Fitting a nanobody to a charged face of CutC

How does a protein grip a surface where acidic and basic side chains mingle with hydrophobic ones and exposed backbone? Every polar group it covers gives up water and needs a partner in return. That is the problem posed by this site on CutC, a PF03932 family protein from Hyphomicrobiales.

Target: MAMIEICVEGFEEALAAEQAGADRVELCAALSEGGITPSIAQIRLATARCSIPVYVIIRPRGGDFLYTEAEFEAILEDIAAAKTEGADGVVIGFLTEDGRIDIARMKKAVAAARPMGVTCHRAFDMTRDPEEAIDDLIAAGVDRVLSSGQCSNAQDGLGVLKAMIGHADGRIIVMVCGDPDPRLLFDGPVRPDAIDFHFGATGYRESPMRFRNPRVFMGKEQDNREYRRRALDGEAIAARAERLLRLAAS

Starting nanobody: QVQLQESGGGLVQAGGSLRLSCAASGTISKRDEPGWYRQAPGKQREWVAGIFGPDIIYYADFVKGRFTISRDNAKNTVFLQMNSLKPEDTAVYYCNRQSEQRIGRRTPWGKGTQVTVSS

Structure prediction before any mutation:
């Protein structure tokens, strides 16, 4: 059976995603940066209060996935902390400067994570050869890989998604993002045990601040984040999940 | 609900072997990730071995090469073959399923099965 994973910021969004029918959450901070490691408090609260599995992104910064030795040391410490706080899995990814999966670092991180599950995040989409990367992740012992087919738009990545799913041949779960029709990802009937679905459901609401200073930004002006707040759209989550699961079962 | 029952423990001399079984009853509607844990007196429960993702097998370093986890999906049973047993392996052994259907963090552990390895 295919699973629905929702990426969320903080434990309250994790609870909202669970209420909306998510099978798993990816707990992040700063989804505006593609997701970075959430605080220990958010991990603790999410794991204590959610009934569904909580996977924690371990990503110390935005930017590339070519980490220094100091950054990798911090990543291993964060994996250990997530385990101590009761996380069910971690979401990681390491590349070499040539755009290959860093198998040695991936193996160390997988070993540090067990018995937590391990997903490779969209660092995979930055690899030079998706079939090589699938083989590298299998060799490293990774359970699941997140991909939109090495494109920003999953529709444009359908060919790569189909090829990597076929190459994986059930040896690693391919979690697809961007809501592609799962019937387009297989030569024959859909194999729902071979795939999962991942999406975020971002809505926004106005800040309740009455006084506002429109001249100051905590980030770049074009980001426009000072007076709006994330609000998960539970009805949209439920509708997208139902559609994807129905198509995967057809 | 899935219910788990451990069996196959006993008393064995160092160097001996035991095969533990974990039978599951009930319906599993999502993928599960079964594992073995153990707890020696006065120590915390520790992970021994597990099956992850589609069929990825991992072992704790202290048992690698001596223990083998396997499963029979037709019988809904998970096994732990324990070879070259040492006195340090003496513990109560528990199976668990890291079902992707976590029912809180309060799913109770079973009674487990005692393994005692004499010198």
């Amino acid at each position: 059976m295919a699973m629905i994973e929702i990426c969320v910021e903080g434990f309250e969004e994790a609870l909202a995603a669970e209420q909306a029918g998510a099978d798993r959450v990816e707990l992040c901070a700063a989804l505006s940066e593609g997701g970075i490691t959430p605080s220990i408090a958010q991990i603790r609260l999410a794991t204590a209060r959610c009934s569904i599995p909580v996977y924690v992104i371990i990503r110390p910064r935005g930017g590339d996935f070519l980490y220094t030795e100091a950054e990798f040391e911090a990543i291993l410490e964060d994996i250990a902390a997530a385990k101590t706080e009761g996380a069910d899995g971690v979401v990681i990814g390491f590349l070499t400067e040539d755009g290959r999966i860093d198998i040695a670092r991936m193996k160390k991180a997988v070993a540090a994570a067990r018995p937590m599950g391990v997903t490779c995040h969209r660092a995979f989409d930055m690899t030079r050869d998706p079939e090589e990367a699938i083989d590298d992740l299998i060799a490293a012992g990774v359970d699941r890989v997140l991909s939109s087919g090495q494109c920003s738009n999953a529709q444009d990545g359908l060919g790569v998604l189909k090829a990597m799913i076929g190459h994986a041949d059930g040896r690693i779960i391919v979690m697809v993002c961007g809501d592609p029709d799962p019937r387009l990802l297989f030569d024959g009937p859909v194999r729902p045990d071979a795939i999962d679905f991942h999406f975020g459901a971002t809505g926004y609401r106005e800040s309740p601040m009455r006084f506002r200073n429109p001249r100051v930004f905590m980030g770049k002006e074009q980001d426009n984040r000072e007076y709006r707040r994330r609000a998960l759209d539970g009805e949209a989550i439920a509708a997208r999940a139902e559609r994807l699961l129905r198509l995967a079962a057809s | 609900q899935v219910q788990l029952q451990e069996s196959g423990g006993g008393l064995v001399q160092a160097g001996g072997s035991l095969r533990l079984s974990c039978a599951a009853s009930g319906t599993i509607s999502k993928r599960d990730e079964p594992g073995w844990y153990r707890q020696a007196p006065g120590k915390q429960r520790e992970w021994v071995a597990g099956i992850f993702g589609p069929d990825i097998i991992y072992y704790a370093d202290f048992v690698k090469g001596r223990f083998t986890i396997s499963r029979d999906n037709a019988k809904n049973t998970v096994f732990l073959q324990m070879n070259s047993l040492k006195p340090e392996d003496t513990a109560v052994y528990y199976c668990n399923r890291q079902s992707e259907q976590r029912i809180g963090r309060r799913t109770p552990w079973g009674k487990g099965t005692q393994v005692t390895v004499s010198s």

Nothing here is measured: structures and outcomes alike are computed predictions. Numbering is sequential along each chain, with no antibody scheme. Mutations are always in the binder, and each candidate is compared with its parent, the best design so far.

1. Q: Binder Ser29 has no steady contact, while CDR3's Arg102 and Arg105 both salt-bridge target Asp88 and hydrogen-bond nearby backbone. How should Ser29→Ile, Arg102→Ser and Arg105→Tyr affect complex formation? A: It is predicted to be strongly disfavoured, with no reliable pose. Removing both positive charges beside Asp88 is a likely cause.

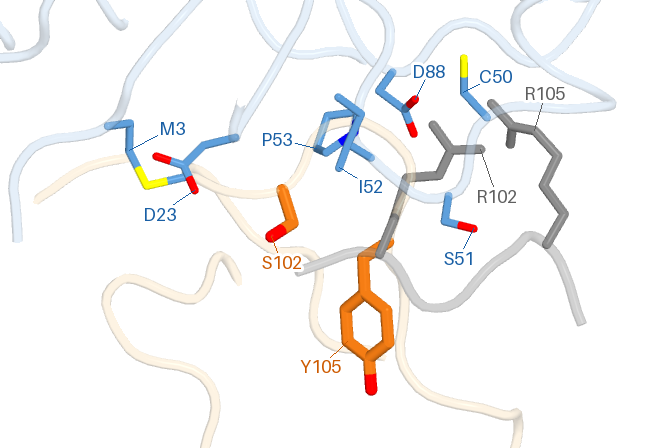
Arg102→Ser and Arg105→Tyr near Asp23 and Asp88, with old side chains gray, new ones orange and target residues blue. Each close-up shows one of several predicted models, with close polar atoms joined by dashes; only those that persist from model to model count as bonds in the text.

2. Q: Is predicted binding preserved with Phe52→Met, Ser99→Lys and Arg105→Lys? CDR2's Phe52 rests on target Arg114 and Pro115, Ser99 grazes Pro53, and Arg105 pairs with Asp88. A: No, it falls sharply, and the model cannot place the binder confidently. Losing the flat ring or arginine's branched hydrogen-bonding tip could be responsible.

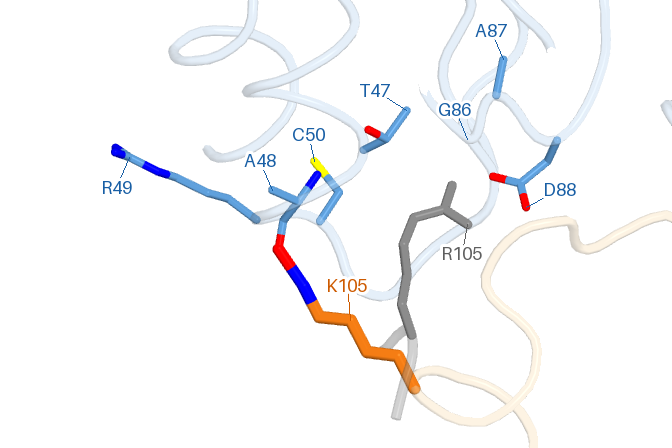
Arg105→Lys near target Thr47 and Asp88.

3. Q: Do Gly53→Lys and Tyr58→Trp improve predicted binding? In CDR2, Gly53 skims target Asp143 and Ile173, and Tyr58 lies against Val110 and Arg114. A: No, it is far worse, with no dependable pose. Both replacements are larger, so crowding is plausible.

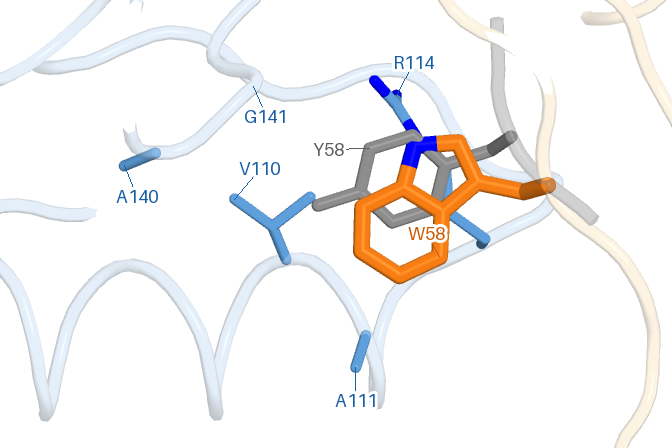
Tyr58→Trp near target Val110 and Arg114.

4. Q: Good or bad for predicted binding: Glu100→Asp with Arg105→Lys? Glu100 touches target Met3, and Arg105 holds Asp88 and the Thr47 backbone. A: Very bad, and the binder's position becomes uncertain. Both charges survive, suggesting that reach and shape matter too.

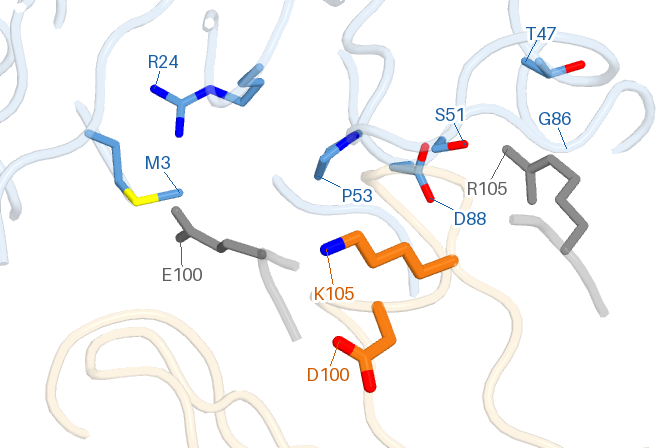
Glu100→Asp and Arg105→Lys near target Met3 and Asp88.

5. Q: CDR1's Lys30 has no lasting contact, Pro54 lies along target Arg171 to Ile173, and Tyr58 meets Val110 and Arg114. What do Lys30→Ser, Pro54→Asn and Tyr58→Asp do to complex formation? A: It is predicted to be strongly favoured, making this the new parent. Ser30 brushes target Met1 and Asp193, Asn54 hydrogen-bonds the Gly170 and Asp193 backbone, and Asp58 salt-bridges Arg114. The new polar pairings may help, though this candidate cannot divide the credit.

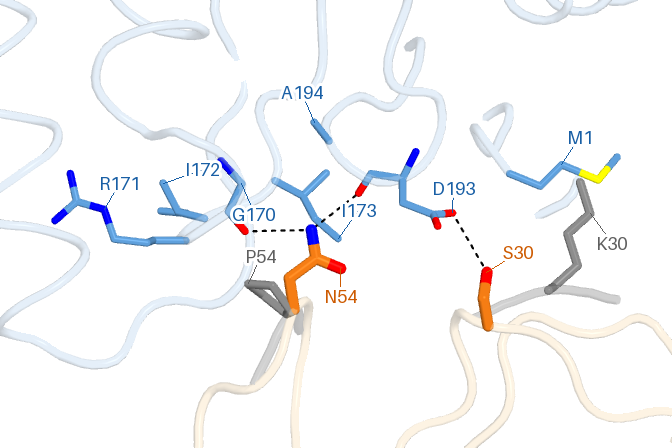
Pro54→Asn and Lys30→Ser near target Met1, Gly170 and Asp193.

6. Q: Is predicted binding preserved with Asn54→Pro, Asp58→Tyr and Ile103→Pro? Asn54 bonds to target backbone, Asp58 pairs with Arg114, and CDR3's Ile103 has no steady partner. A: No, it is reduced. Tyr58 returns to target Val110 and Arg114, and Pro103 stays free. Pro54 lies along Gly170 to Ile173 but cannot donate hydrogen bonds, a possible cost. Binder Arg31 also loses its bond to the Pro192 backbone.

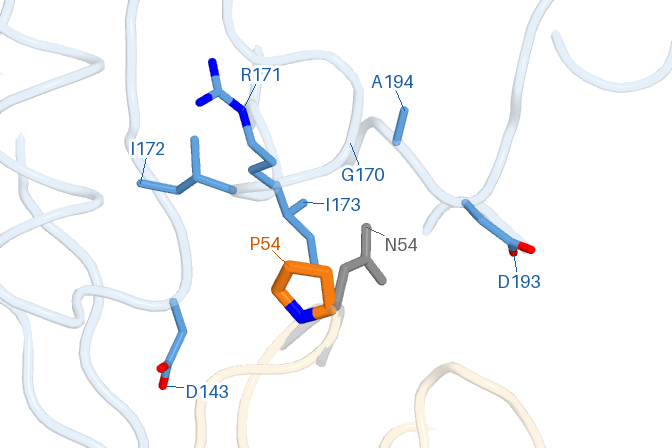
Asn54→Pro near target Gly170 to Ile173.

7. Q: Do Asp58→Tyr and Ile103→Pro alone improve predicted binding? Again, Asp58 pairs with target Arg114 and Ile103 lacks a partner. A: Yes, and this becomes the parent. The pose shifts: Tyr58 covers target Val110, Ala111 and Arg114, Pro103 grazes Asp23, and Asn54 now bonds to the Arg171 backbone. Broader packing or a stiffer loop could explain the gain. Only position 54 differs from candidate 6, so asparagine is favoured over proline there.

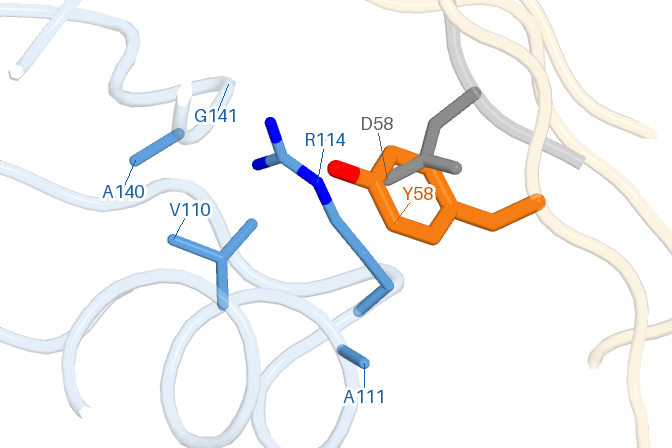
Asp58→Tyr near target Val110, Ala111 and Arg114.

8. Q: Good or bad for predicted binding: Tyr58→Phe, Arg102→Glu and Pro103→Ser? Tyr58 covers the target's Val110 patch and Pro103 grazes Asp23. In this parent, Arg102 salt-bridges Asp23 amid Met1, Met3 and Leu245. A: Very bad. In a shifted pose, Phe58 still meets Val110 and Arg114, and Ser103 hydrogen-bonds Ser51 and Asp88, but Glu102 only skims Ser51 and Pro53. Reversing the charge beside Asp23 probably hurts.

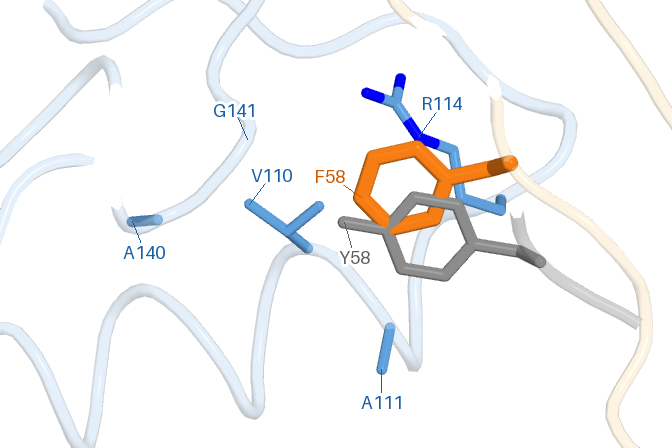
Tyr58→Phe near target Val110, Arg114 and Gly141.

9. Q: CDR1's Arg31 salt-bridges target Asp196 and bonds to the Met1, Asp193 and Ile195 backbone. Gly104 bonds to Asp23, and Arg106 to Asp88 and the backbone around Cys50. How should Arg31→His, Gly104→Asn and Arg106→Tyr affect complex formation? A: It is predicted to be heavily disfavoured, and no trustworthy pose emerges. Two arginine networks probably go at once, since neither replacement is reliably positive.

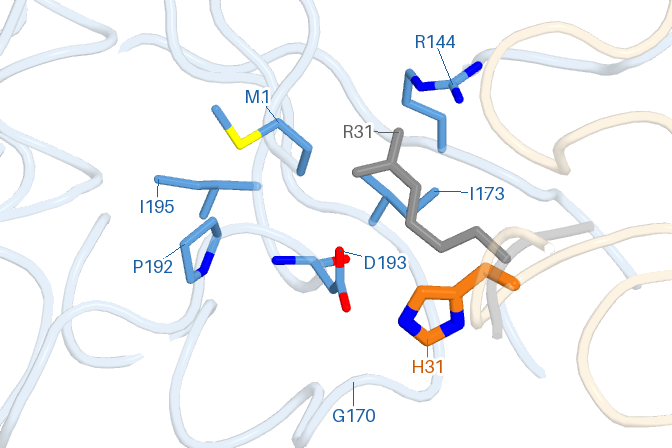
Arg31→His near target Met1, Asp193 and Ile195.

10. Q: Is predicted binding preserved with Arg102→Ile and Arg105→Asp? Arg102 pairs with target Asp23, while Arg105 now only brushes Ser51 and Pro53. A: No, it drops steeply. Ile102 just reaches Met3, Asp105 has no stable contact, and binder Gly104 and Arg106 lose their bonds to Asp23 and Thr47. A hydrophobic side chain alone seems a poor substitute, though the added acid may contribute.

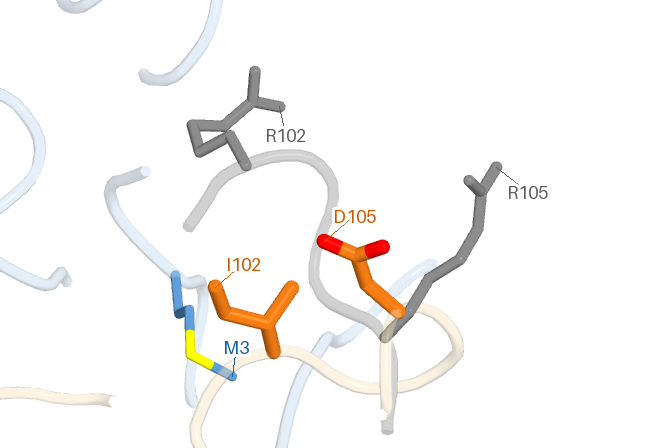
Arg102→Ile and Arg105→Asp, with target Met3.

11. Q: Do Asn54→Met and Arg102→Asn make a better predicted binder? Asn54 bonds to the target's Arg171 backbone, and Arg102 to Asp23. A: No, a much worse one. The pose moves, Met54 lies along Gly170 to Ile173 without hydrogen bonding, and Asn102 loses steady contact. The same Gly104 and Arg106 bonds vanish, hinting that Arg102 supports the surrounding loop.

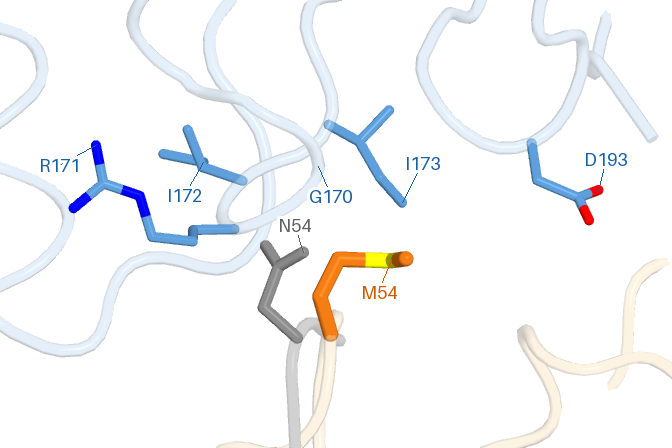
Asn54→Met near target Gly170 to Ile173.

12. Q: Good or bad for predicted binding: Tyr58→Glu with Arg102→Trp? Tyr58 covers target Val110, Ala111 and Arg114, and Arg102 pairs with Asp23. A: Very bad, leaving no convincing pose. An acid at 58 was tolerated in candidate 5, so suspicion leans toward the bulky, uncharged tryptophan.

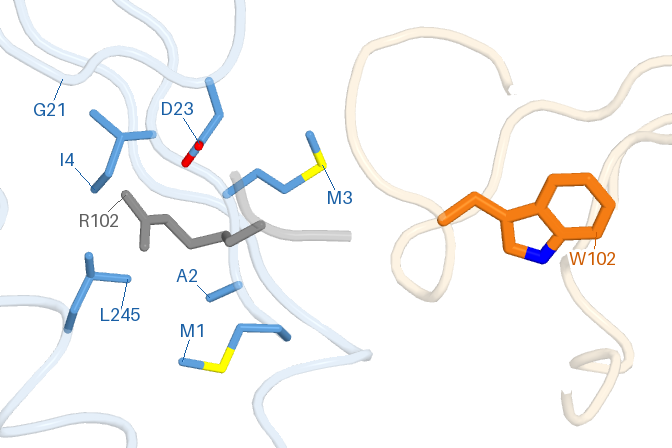
Arg102→Trp near target Met1, Met3, Asp23 and Leu245.

13. Q: Binder Glu33 sits near the like-charged target Asp143, and Ile56 skims Ile138 and Gly141. What do Glu33→Asn and Ile56→Thr do to complex formation? A: It is predicted to be essentially unaffected, and the parent stays. Asn33 has no steady partner, Thr56 grazes Arg114, and binder Asn54 and Tyr37 lose their links to the Arg171 backbone and Pro115. Relief of repulsion may offset those losses.

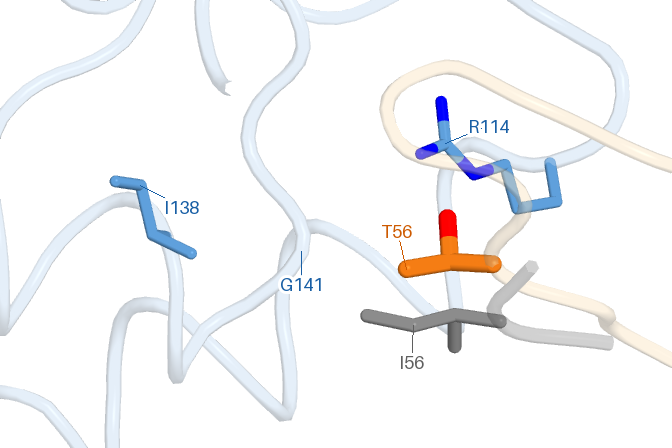
Ile56→Thr near target Arg114, Ile138 and Gly141.

14. Q: Is predicted binding preserved with Arg31→Asn and Phe52→Glu? Arg31 holds target Asp196 and nearby backbone, and Phe52 rests on Arg114 and Pro115. A: No, it is greatly reduced, and the pose is unresolved. Asparagine lacks arginine's reach and charge, and glutamate probably covers proline poorly.

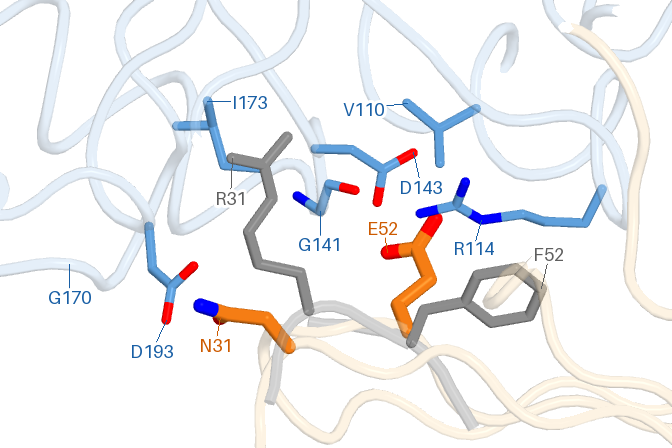
Arg31→Asn and Phe52→Glu near target Arg114, Asp143 and Asp193.

15. Q: Do Ser30→Val, Phe52→Leu and Ser99→Leu improve predicted binding? The serines lightly touch target Asp193 and Met3 respectively, and Phe52 covers Arg114 and Pro115. A: No, it is far worse. Val30 presses against Asp193, Leu52 trades Pro115 for Gly141, Leu99 finds no partner, and binder Asn54 loses its Arg171 bond. Losing the ring may matter, but these contacts do not clearly explain so large a drop.

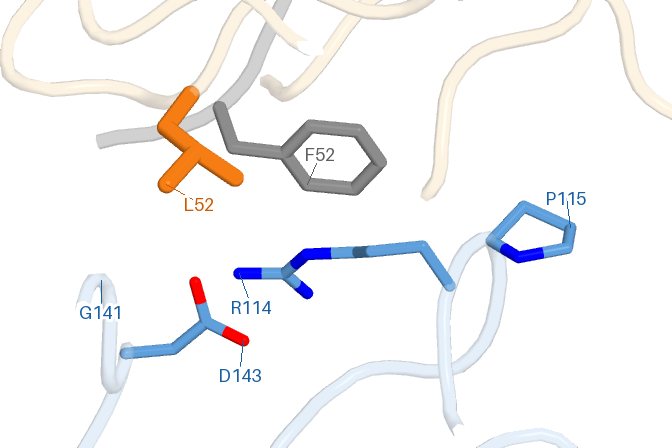
Phe52→Leu near target Arg114, Pro115 and Gly141.

The best design is candidate 7, which carries Lys30→Ser, Pro54→Asn and Ile103→Pro. It has a confidently modelled interface and is predicted to bind far better than the start.

Final nanobody: QVQLQESGGGLVQAGGSLRLSCAASGTISSRDEPGWYRQAPGKQREWVAGIFGNDIIYYADFVKGRFTISRDNAKNTVFLQMNSLKPEDTAVYYCNRQSEQRPGRRTPWGKGTQVTVSS

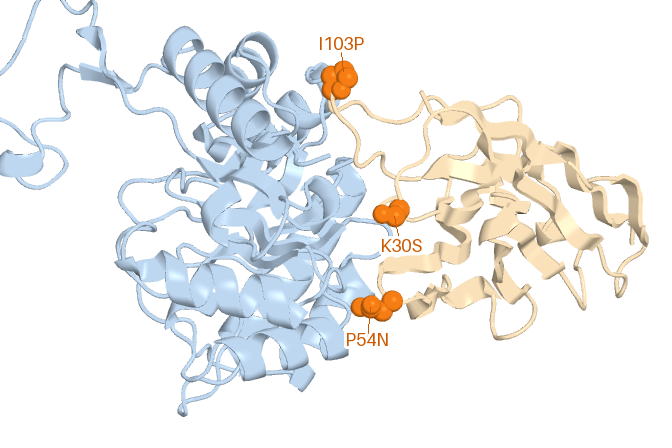
The final complex, with the target pale blue, the binder pale orange and changed side chains as orange spheres.

So what does this target want? The predictions favour long, positive side chains where acids lie beside exposed backbone or hydrophobic residues: binder Arg31 at target Asp196, Arg102 at Asp23, and Arg106 at Asp88. Binder Glu100 supplies the opposite charge for target Arg144.

They also favour aromatic cover from Val110 to Pro115, provided by binder Phe52 and Tyr58 with framework Tyr37 and Trp47. At binder position 54, asparagine beats proline, probably because it can hydrogen-bond the backbone around target Arg171. Positions 33 and 56 appear more forgiving.

The predictions argue against replacing those three arginines, removing Phe52's ring or adding bulk at 53 and 58. Each such change came with other mutations, so the individual blame remains an inference.